Student: The target is a Glyco_hydro_18 domain-containing protein from Spiruromorpha: MAYDLHGHWETNVDLHSKLHPTKGETTNIGTSNTAYAANYWANKGVPKRKIIIGISTYGRGWTLADPKKNAIGSAALSKSSPSTIFPDGGKAAYLEICKYLKEGGRETVEKDGIGAVLIKGKQWFGYDNEKTIKSKMEWLKREGFGGAFIWSLDSDDFTGKSCGKGQYPLTSAVWKELTNNKKSSNFLV

The starting nanobody, numbered sequentially, is: QVQLQESGGGLVQAGGSLRLSCAASGSTSSINAMGWYRQAPGKEREFVAGILLGVIISYADSVKGRFTISRDNDTVYLQMNSLKPEDTAVYYCAADDRLAMLNAELVQYWGQGTQVTVSS

Co-folded model of the target and the binder:
Amino acid sequence: MAYDLHGHWETNVDLHSKLHPTKGETTNIGTSNTAYAANYWANKGVPKRKIIIGISTYGRGWTLADPKKNAIGSAALSKSSPSTIFPDGGKAAYLEICKYLKEGGRETVEKDGIGAVLIKGKQWFGYDNEKTIKSKMEWLKREGFGGAFIWSLDSDDFTGKSCGKGQYPLTSAVWKELTNNKKSSNFLV
Amino acid sequence: QVQLQESGGGLVQAGGSLRLSCAASGSTSSINAMGWYRQAPGKEREFVAGILLGVIISYADSVKGRFTISRDNDTVYLQMNSLKPEDTAVYYCAADDRLAMLNAELVQYWGQGTQVTVSS
Repeated sequence: MAYDLHGHWETNVDLHSKLHPTKGETTNIGTSNTAYAANYWANKGVPKRKIIIGISTYGRGWTLADPKKNAIGSAALSKSSPSTIFPDGGKAAYLEICKYLKEGGRETVEKDGIGAVLIKGKQWFGYDNEKTIKSKMEWLKREGFGGAFIWSLDSDDFTGKSCGKGQYPLTSAVWKELTNNKKSSNFLV
Repeated sequence: QVQLQESGGGLVQAGGSLRLSCAASGSTSSINAMGWYRQAPGKEREFVAGILLGVIISYADSVKGRFTISRDNDTVYLQMNSLKPEDTAVYYCAADDRLAMLNAELVQYWGQGTQVTVSS
């Protein structure tokens, strides 16, 4: 599992699909990231070429306790507000995140591209954008993992109407990175 | 089950053009990726072009700018322009319900192939 590593069941915000530990994480906290999860299976003897890295097209989010205290690890009151695609709250599709950015939200790409954060008022989302996907795919290729899969196409900007980056910008970013690798790679959709 | 039928291959002089077609039939509603591989004598089958979800397109570096892939429902086309002798190969249509057509060993459905020969 390369995503859903953090979520609203926790009292502090974090990136649900972060590639590497956030700087300063302790050993116990530093194991809830994509690189650790993938290498866990490799260390148990699964060939890396058979390990497929999951890429999410949705963010997980919280309602911050204090909108001015919004770094990773900040206190949250609850899951993020309901969205059209995720009416139970705690998630937002990438296409919805793009709408929030146009509505005054601010995006920060974390150091080394390990994940992206959107902050809009008290709403805090951790997600992947094209830049963080590029970082993950570069890592995936360097490590020799077998490929990637997308969960899910419905949460990408499949019409191209929300993000201004054409249809399926996250799915396309994955495929573009995997096709420029001369080694064989898999991409599951 | 899905069946793939290629057409449009043949003999052409260098610099010429050909248009390949591949019609899918059977249980096609779950096909997410379609595309083309080719195999020259004595070589492994190699990726040429793919189209994912009808809109996401990728090309091998060796054909980029010369070949154009498109998909209309269950038919995929490969327009091949500025053909070179090194494009000579059997061209295979490929389709998959989950894979992005990047690993020939995992491709779920293959056509029978159509010969393309480019003379100098």

Tutor: Every structure and every effect on binding here is a computer prediction rather than a measurement.

Student: Is L102R likely to make the binder stickier?

Tutor: No, it is predicted to be less sticky, so the starting design remains the incumbent. In CDR3, Leu102 rests against target Trp175, Leu178 and Thr179. Arginine gives up that largely hydrophobic patch as the pose shifts, and a new salt bridge from binder Glu105 to target Arg49 apparently cannot compensate.

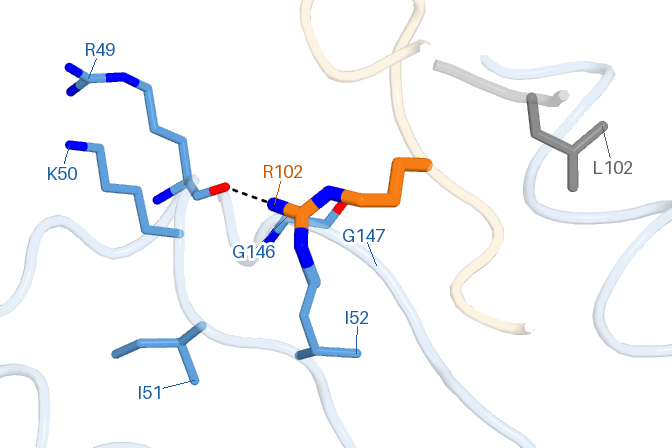
L102R near target Arg49, Gly146 and Gly147, with the old side chain gray, the new orange and the target blue. Only one of the repeated predictions is pictured each time, with dashes for its possible hydrogen bonds; the text counts only contacts that most of the models share.

Student: Does L52G with S58Y leave binding unchanged?

Tutor: No, predicted binding falls sharply. Both CDR2 residues lie against target Trp175, and Ser58 hydrogen-bonds to target Thr179. The variant has no reliable pose. Glycine may leave a hole, or tyrosine may crowd the site.

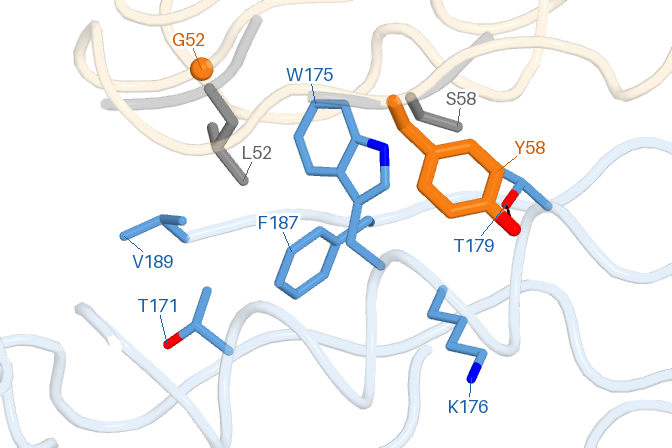
L52G and S58Y with target Trp175 and Thr179.

Student: Rate L53E, I56P, L99D and L102P together: helpful, harmful or neutral?

Tutor: Very harmful in the prediction, with no dependable placement. Binder Leu53 and Ile56 cover target Tyr168, while Leu102 meets target Trp175. Charges and prolines plausibly disrupt this nonpolar contact, though no single substitution can be blamed.

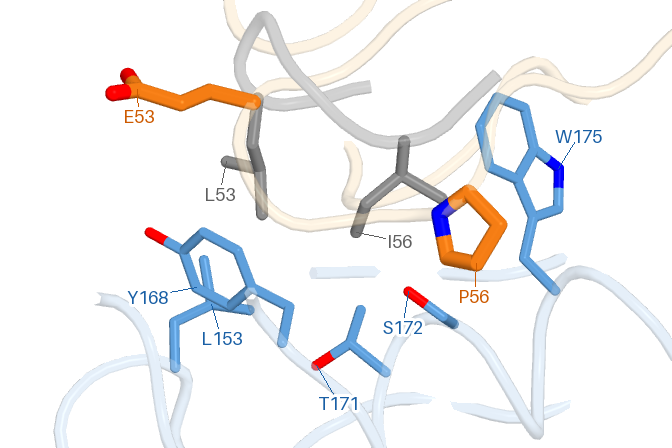
L53E and I56P with target Leu153, Tyr168 and Trp175.

Student: R98M with L99M would impair recognition. True?

Tutor: Not true; modelled recognition stays about steady. Both CDR3 positions originally graze the target's tail. In a shifted pose, Met98 meets target Ile150 and Leu153, and Met99 meets target Ala148, Phe149, Val174 and Trp175. The contacts don't explain why this brings no gain. The incumbent stays.

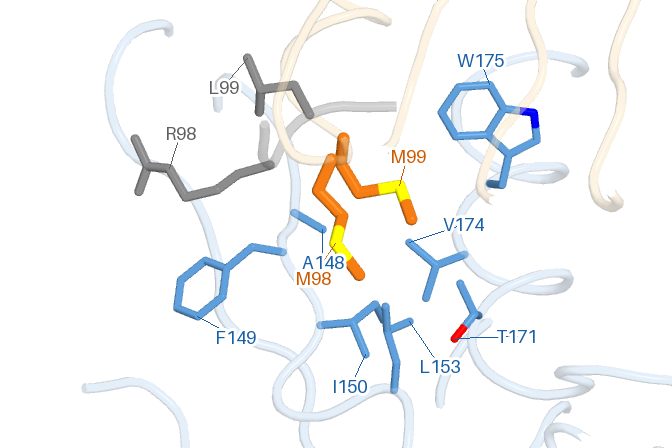
R98M and L99M with target Phe149, Ile150 and Trp175.

Student: Are G50K, I57L, S58K and A100G likely to make it stickier?

Tutor: No, it is expected to be far less sticky, and its pose is uncertain. All four positions touch target Trp175, mostly lightly. Losing the Ser58 hydroxyl and placing lysines beside that ring could both contribute.

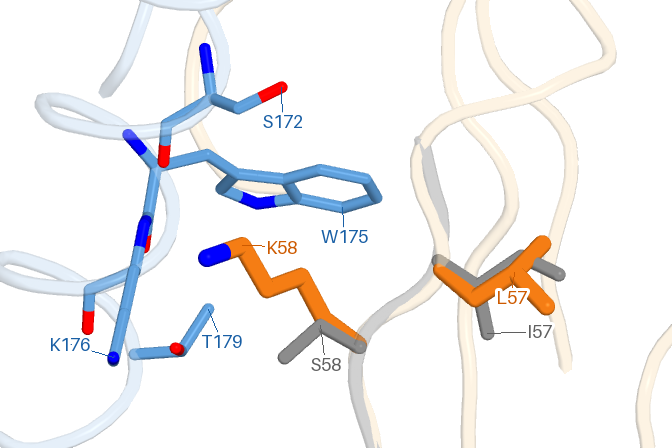
I57L and S58K with target Trp175, Lys176 and Thr179.

Student: Do A33P, M101P, E105D and L106I leave binding unchanged?

Tutor: No, computed binding rises, making this the incumbent. The pose shifts: Ile106 settles against target Phe187, where leucine only brushed target Asn186. Pro33 in CDR1 and Asp105 gain faint contacts, Pro101 has no steady partner, and Leu102 loses target Leu178. The prolines may stiffen their loops, but the credit cannot be divided.

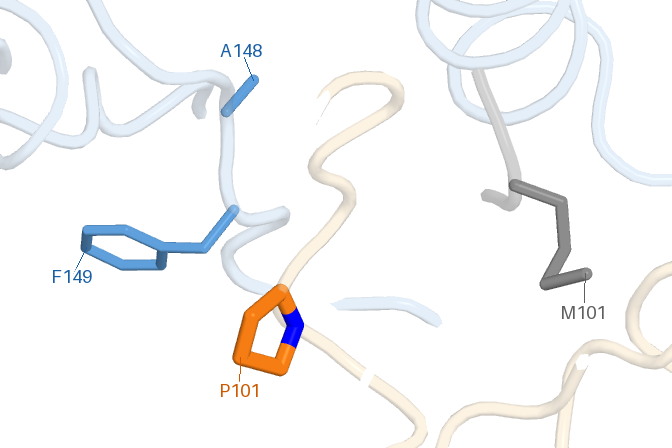
M101P with target Ala148 and Phe149.

Student: How does I56L with A100L rate?

Tutor: It helps greatly in the prediction and becomes the incumbent. Binder Ala100 had no steady contact. With the pose shifted, Leu100 nestles against target Ile150, Val174 and Trp175, and pairs backbones with Ala148 in a target strand. Leu56 loses target Tyr168 but hydrogen-bonds through its backbone to Trp175. Filling a hydrophobic patch is a plausible reason, though neither substitution is tested alone.

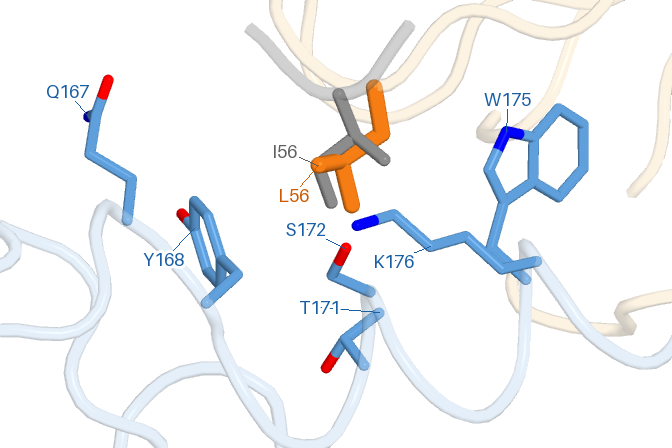
I56L with target Thr171, Ser172 and Trp175.

Student: On this incumbent, L102R would impair recognition. True?

Tutor: Not true; predicted recognition improves, and the substitution is kept. Like leucine, Arg102 contacts target Lys141 and Leu178 and pairs backbones with target Gly146. It adds hydrogen bonds to the target backbone at Leu178, Asn180 and Lys182, which seemingly outweigh the nearby positive charge of Lys141. The contrast with the first trial suggests that the intervening pose changes bring those partners within reach.

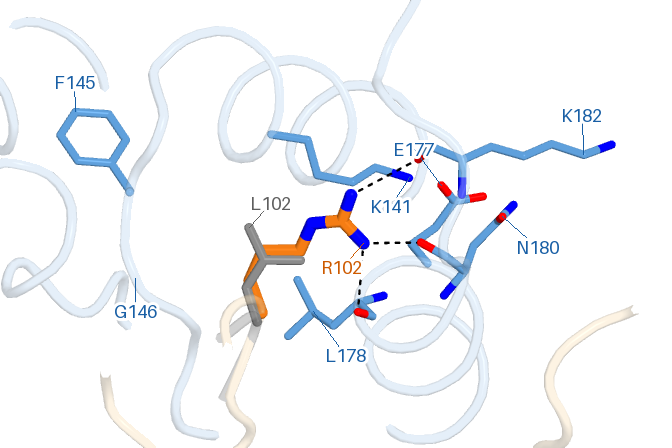
L102R with target Lys141, Leu178, Asn180 and Lys182.

Student: Would P33G, L53M, L56T and S58P make it stickier?

Tutor: No, far less sticky by prediction, without a trustworthy pose. Binder Pro33, Leu56 and Ser58 surround target Trp175, and Leu53 covers target Leu153 and Tyr168. Glycine and threonine offer less nonpolar surface, and proline lacks serine's hydroxyl; any of this might matter.

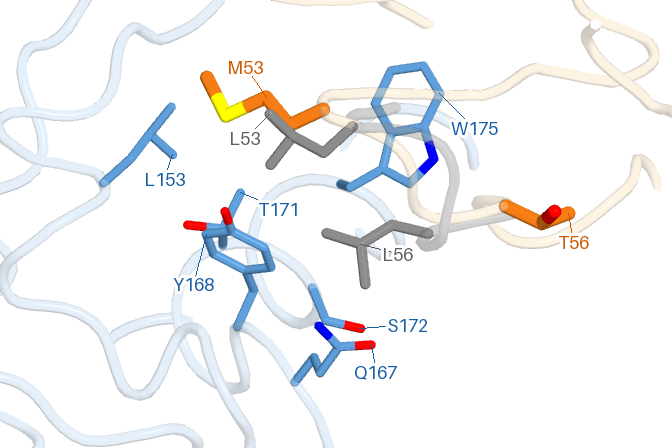
L53M and L56T with target Leu153, Tyr168 and Trp175.

Student: Is binding unchanged by L52R, V55K, L99F and L100I?

Tutor: No, modelled binding drops steeply, and no clear pose emerges. Binder Leu52 and Val55 sit on target Trp175 and Tyr168 respectively, where burying charges could be costly. Reshaping Leu99 and Leu100 may also spoil their fit against target Ile52 and Ile150.

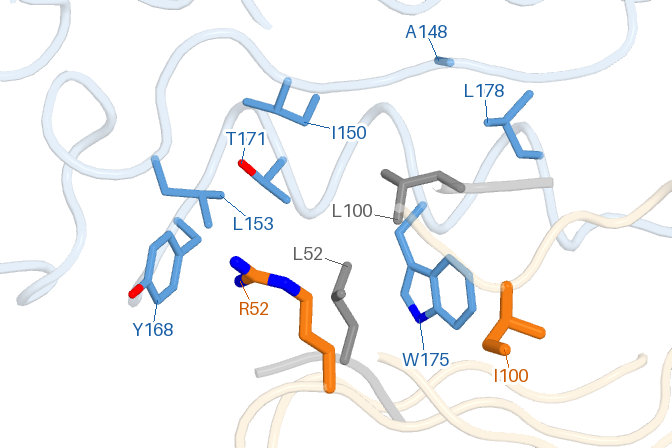
L52R and L100I with target Ile150, Tyr168 and Trp175.

Student: Does I57P help, hurt or do neither?

Tutor: It is predicted to hurt. Either residue only skims target Trp175, so the effect looks indirect. Binder Phe47, Leu53 and Val55 lose contacts with target Asn181, Leu153 and Gln167, although CDR3 gains others. Proline may distort the CDR2 backbone.

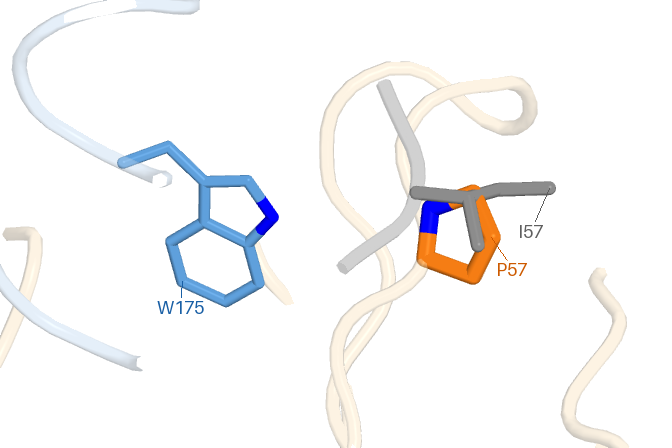
I57P beside target Trp175.

Student: L99V would impair recognition. True?

Tutor: Not true; computed recognition holds about steady, and the incumbent keeps Leu99. Leucine presses on target Ile52, whereas the shorter valine just reaches it and target Ala148. That packing appears to contribute little.

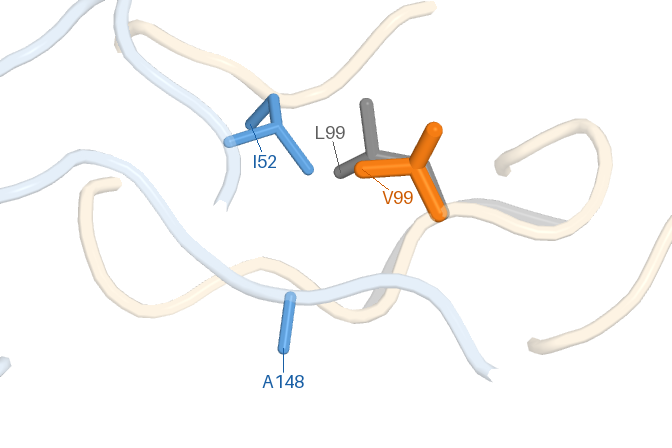
L99V with target Ile52 and Ala148.

Student: Is R98L with L99V likely to be stickier?

Tutor: No, it is predicted to be much less sticky, with no settled pose. Since L99V alone is tolerated, R98L or the combination is implicated. Binder Arg98 hardly touches target Phe149, and methionine was tolerated there in an earlier pairing, so the contacts leave this unexplained.

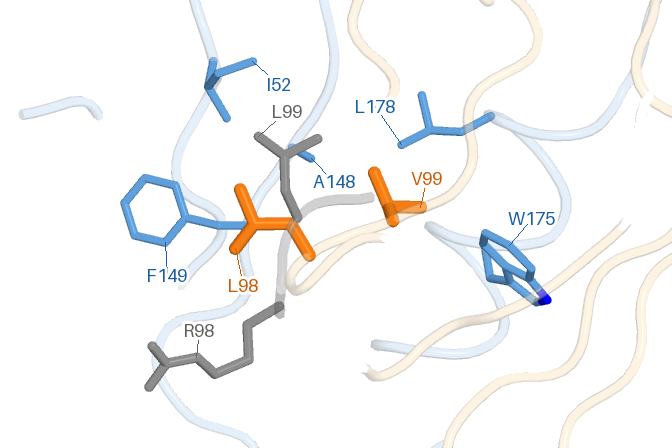
R98L and L99V with target Ile52, Ala148 and Phe149.

Student: Does P33W with P101H leave binding unchanged?

Tutor: No, expected binding falls a long way, and the binder cannot be placed reliably. Its Pro33 leans on target Trp175, while Pro101 grazes target Gly146, Gly147 and Leu178. Larger rings may not fit, or the loops may lose useful rigidity.

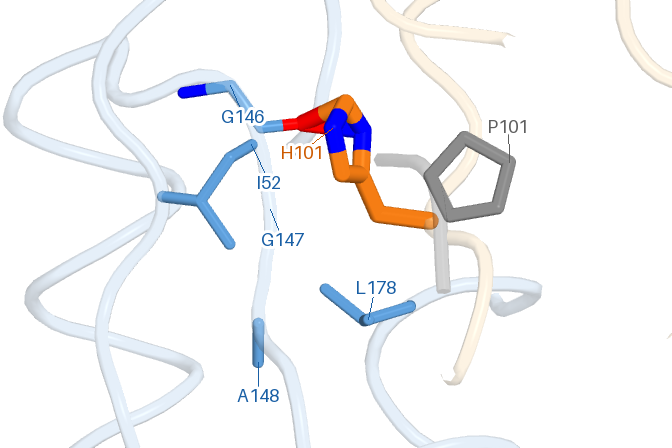
P101H with target Gly146, Gly147 and Leu178.

Student: How do L52V, L56F, R98M and N103H rate?

Tutor: They hurt predicted binding badly. Val52 and Phe56 still reach target Trp175, Met98 pairs backbones with target Ile150, and His103 meets target Arg49. However, the pose shifts: position 56 loses target Thr171, Val55 loses target Gln167, and framework Phe47 loses target Thr179 and Asn181. These mixed changes don't readily explain so large a drop.

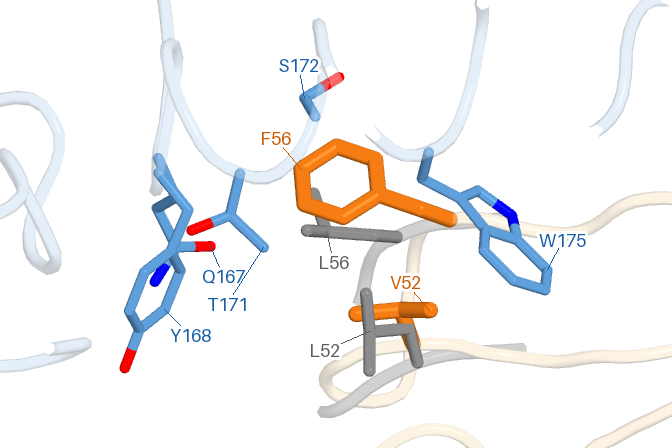
L52V and L56F with target Tyr168, Ser172 and Trp175.

Student: Which design comes out best?

Tutor: The incumbent carrying A33P, I56L, A100L, M101P, L102R, E105D and L106I. Its interface is confidently modelled, and it is predicted to bind far better than the start: QVQLQESGGGLVQAGGSLRLSCAASGSTSSINPMGWYRQAPGKEREFVAGILLGVLISYADSVKGRFTISRDNDTVYLQMNSLKPEDTAVYYCAADDRLLPRNADIVQYWGQGTQVTVSS

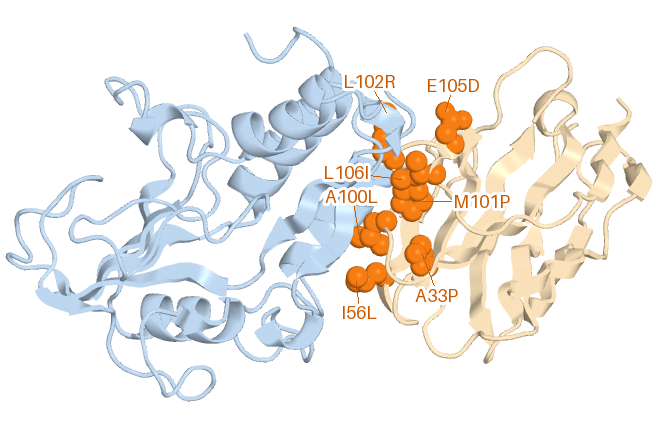
The final complex, with the target pale blue, the binder pale orange and the substituted side chains as orange spheres.

Student: What does this target want from a binder?

Tutor: The predictions favor a mostly nonpolar collar around target Trp175, formed by binder Pro33, Leu52, Leu56 and Leu100, with a small Ser58 hydrogen-bonding to target Thr179. Aliphatic side chains at binder positions 53, 55 and 56 cover target Tyr168.

In CDR3, they favor Leu100 against target Ile150, and backbone pairing with target Ala148 and Gly146. Arginine at 102 can reach the target backbone around Asn180, but it is favored only with the other substitutions in place. Around this core, binder Ile106 meets target Ile52, and binder Asp61 and Asp105 form salt bridges with target Lys182 and Arg49, though these are not tested individually. Position 99 accepts leucine or valine.

The predictions disfavor proline at binder position 57 and urge caution with leucine at 98. They also disfavor combinations that put charges, glycine or bulky aromatics into the contacts around target Trp175 and Tyr168.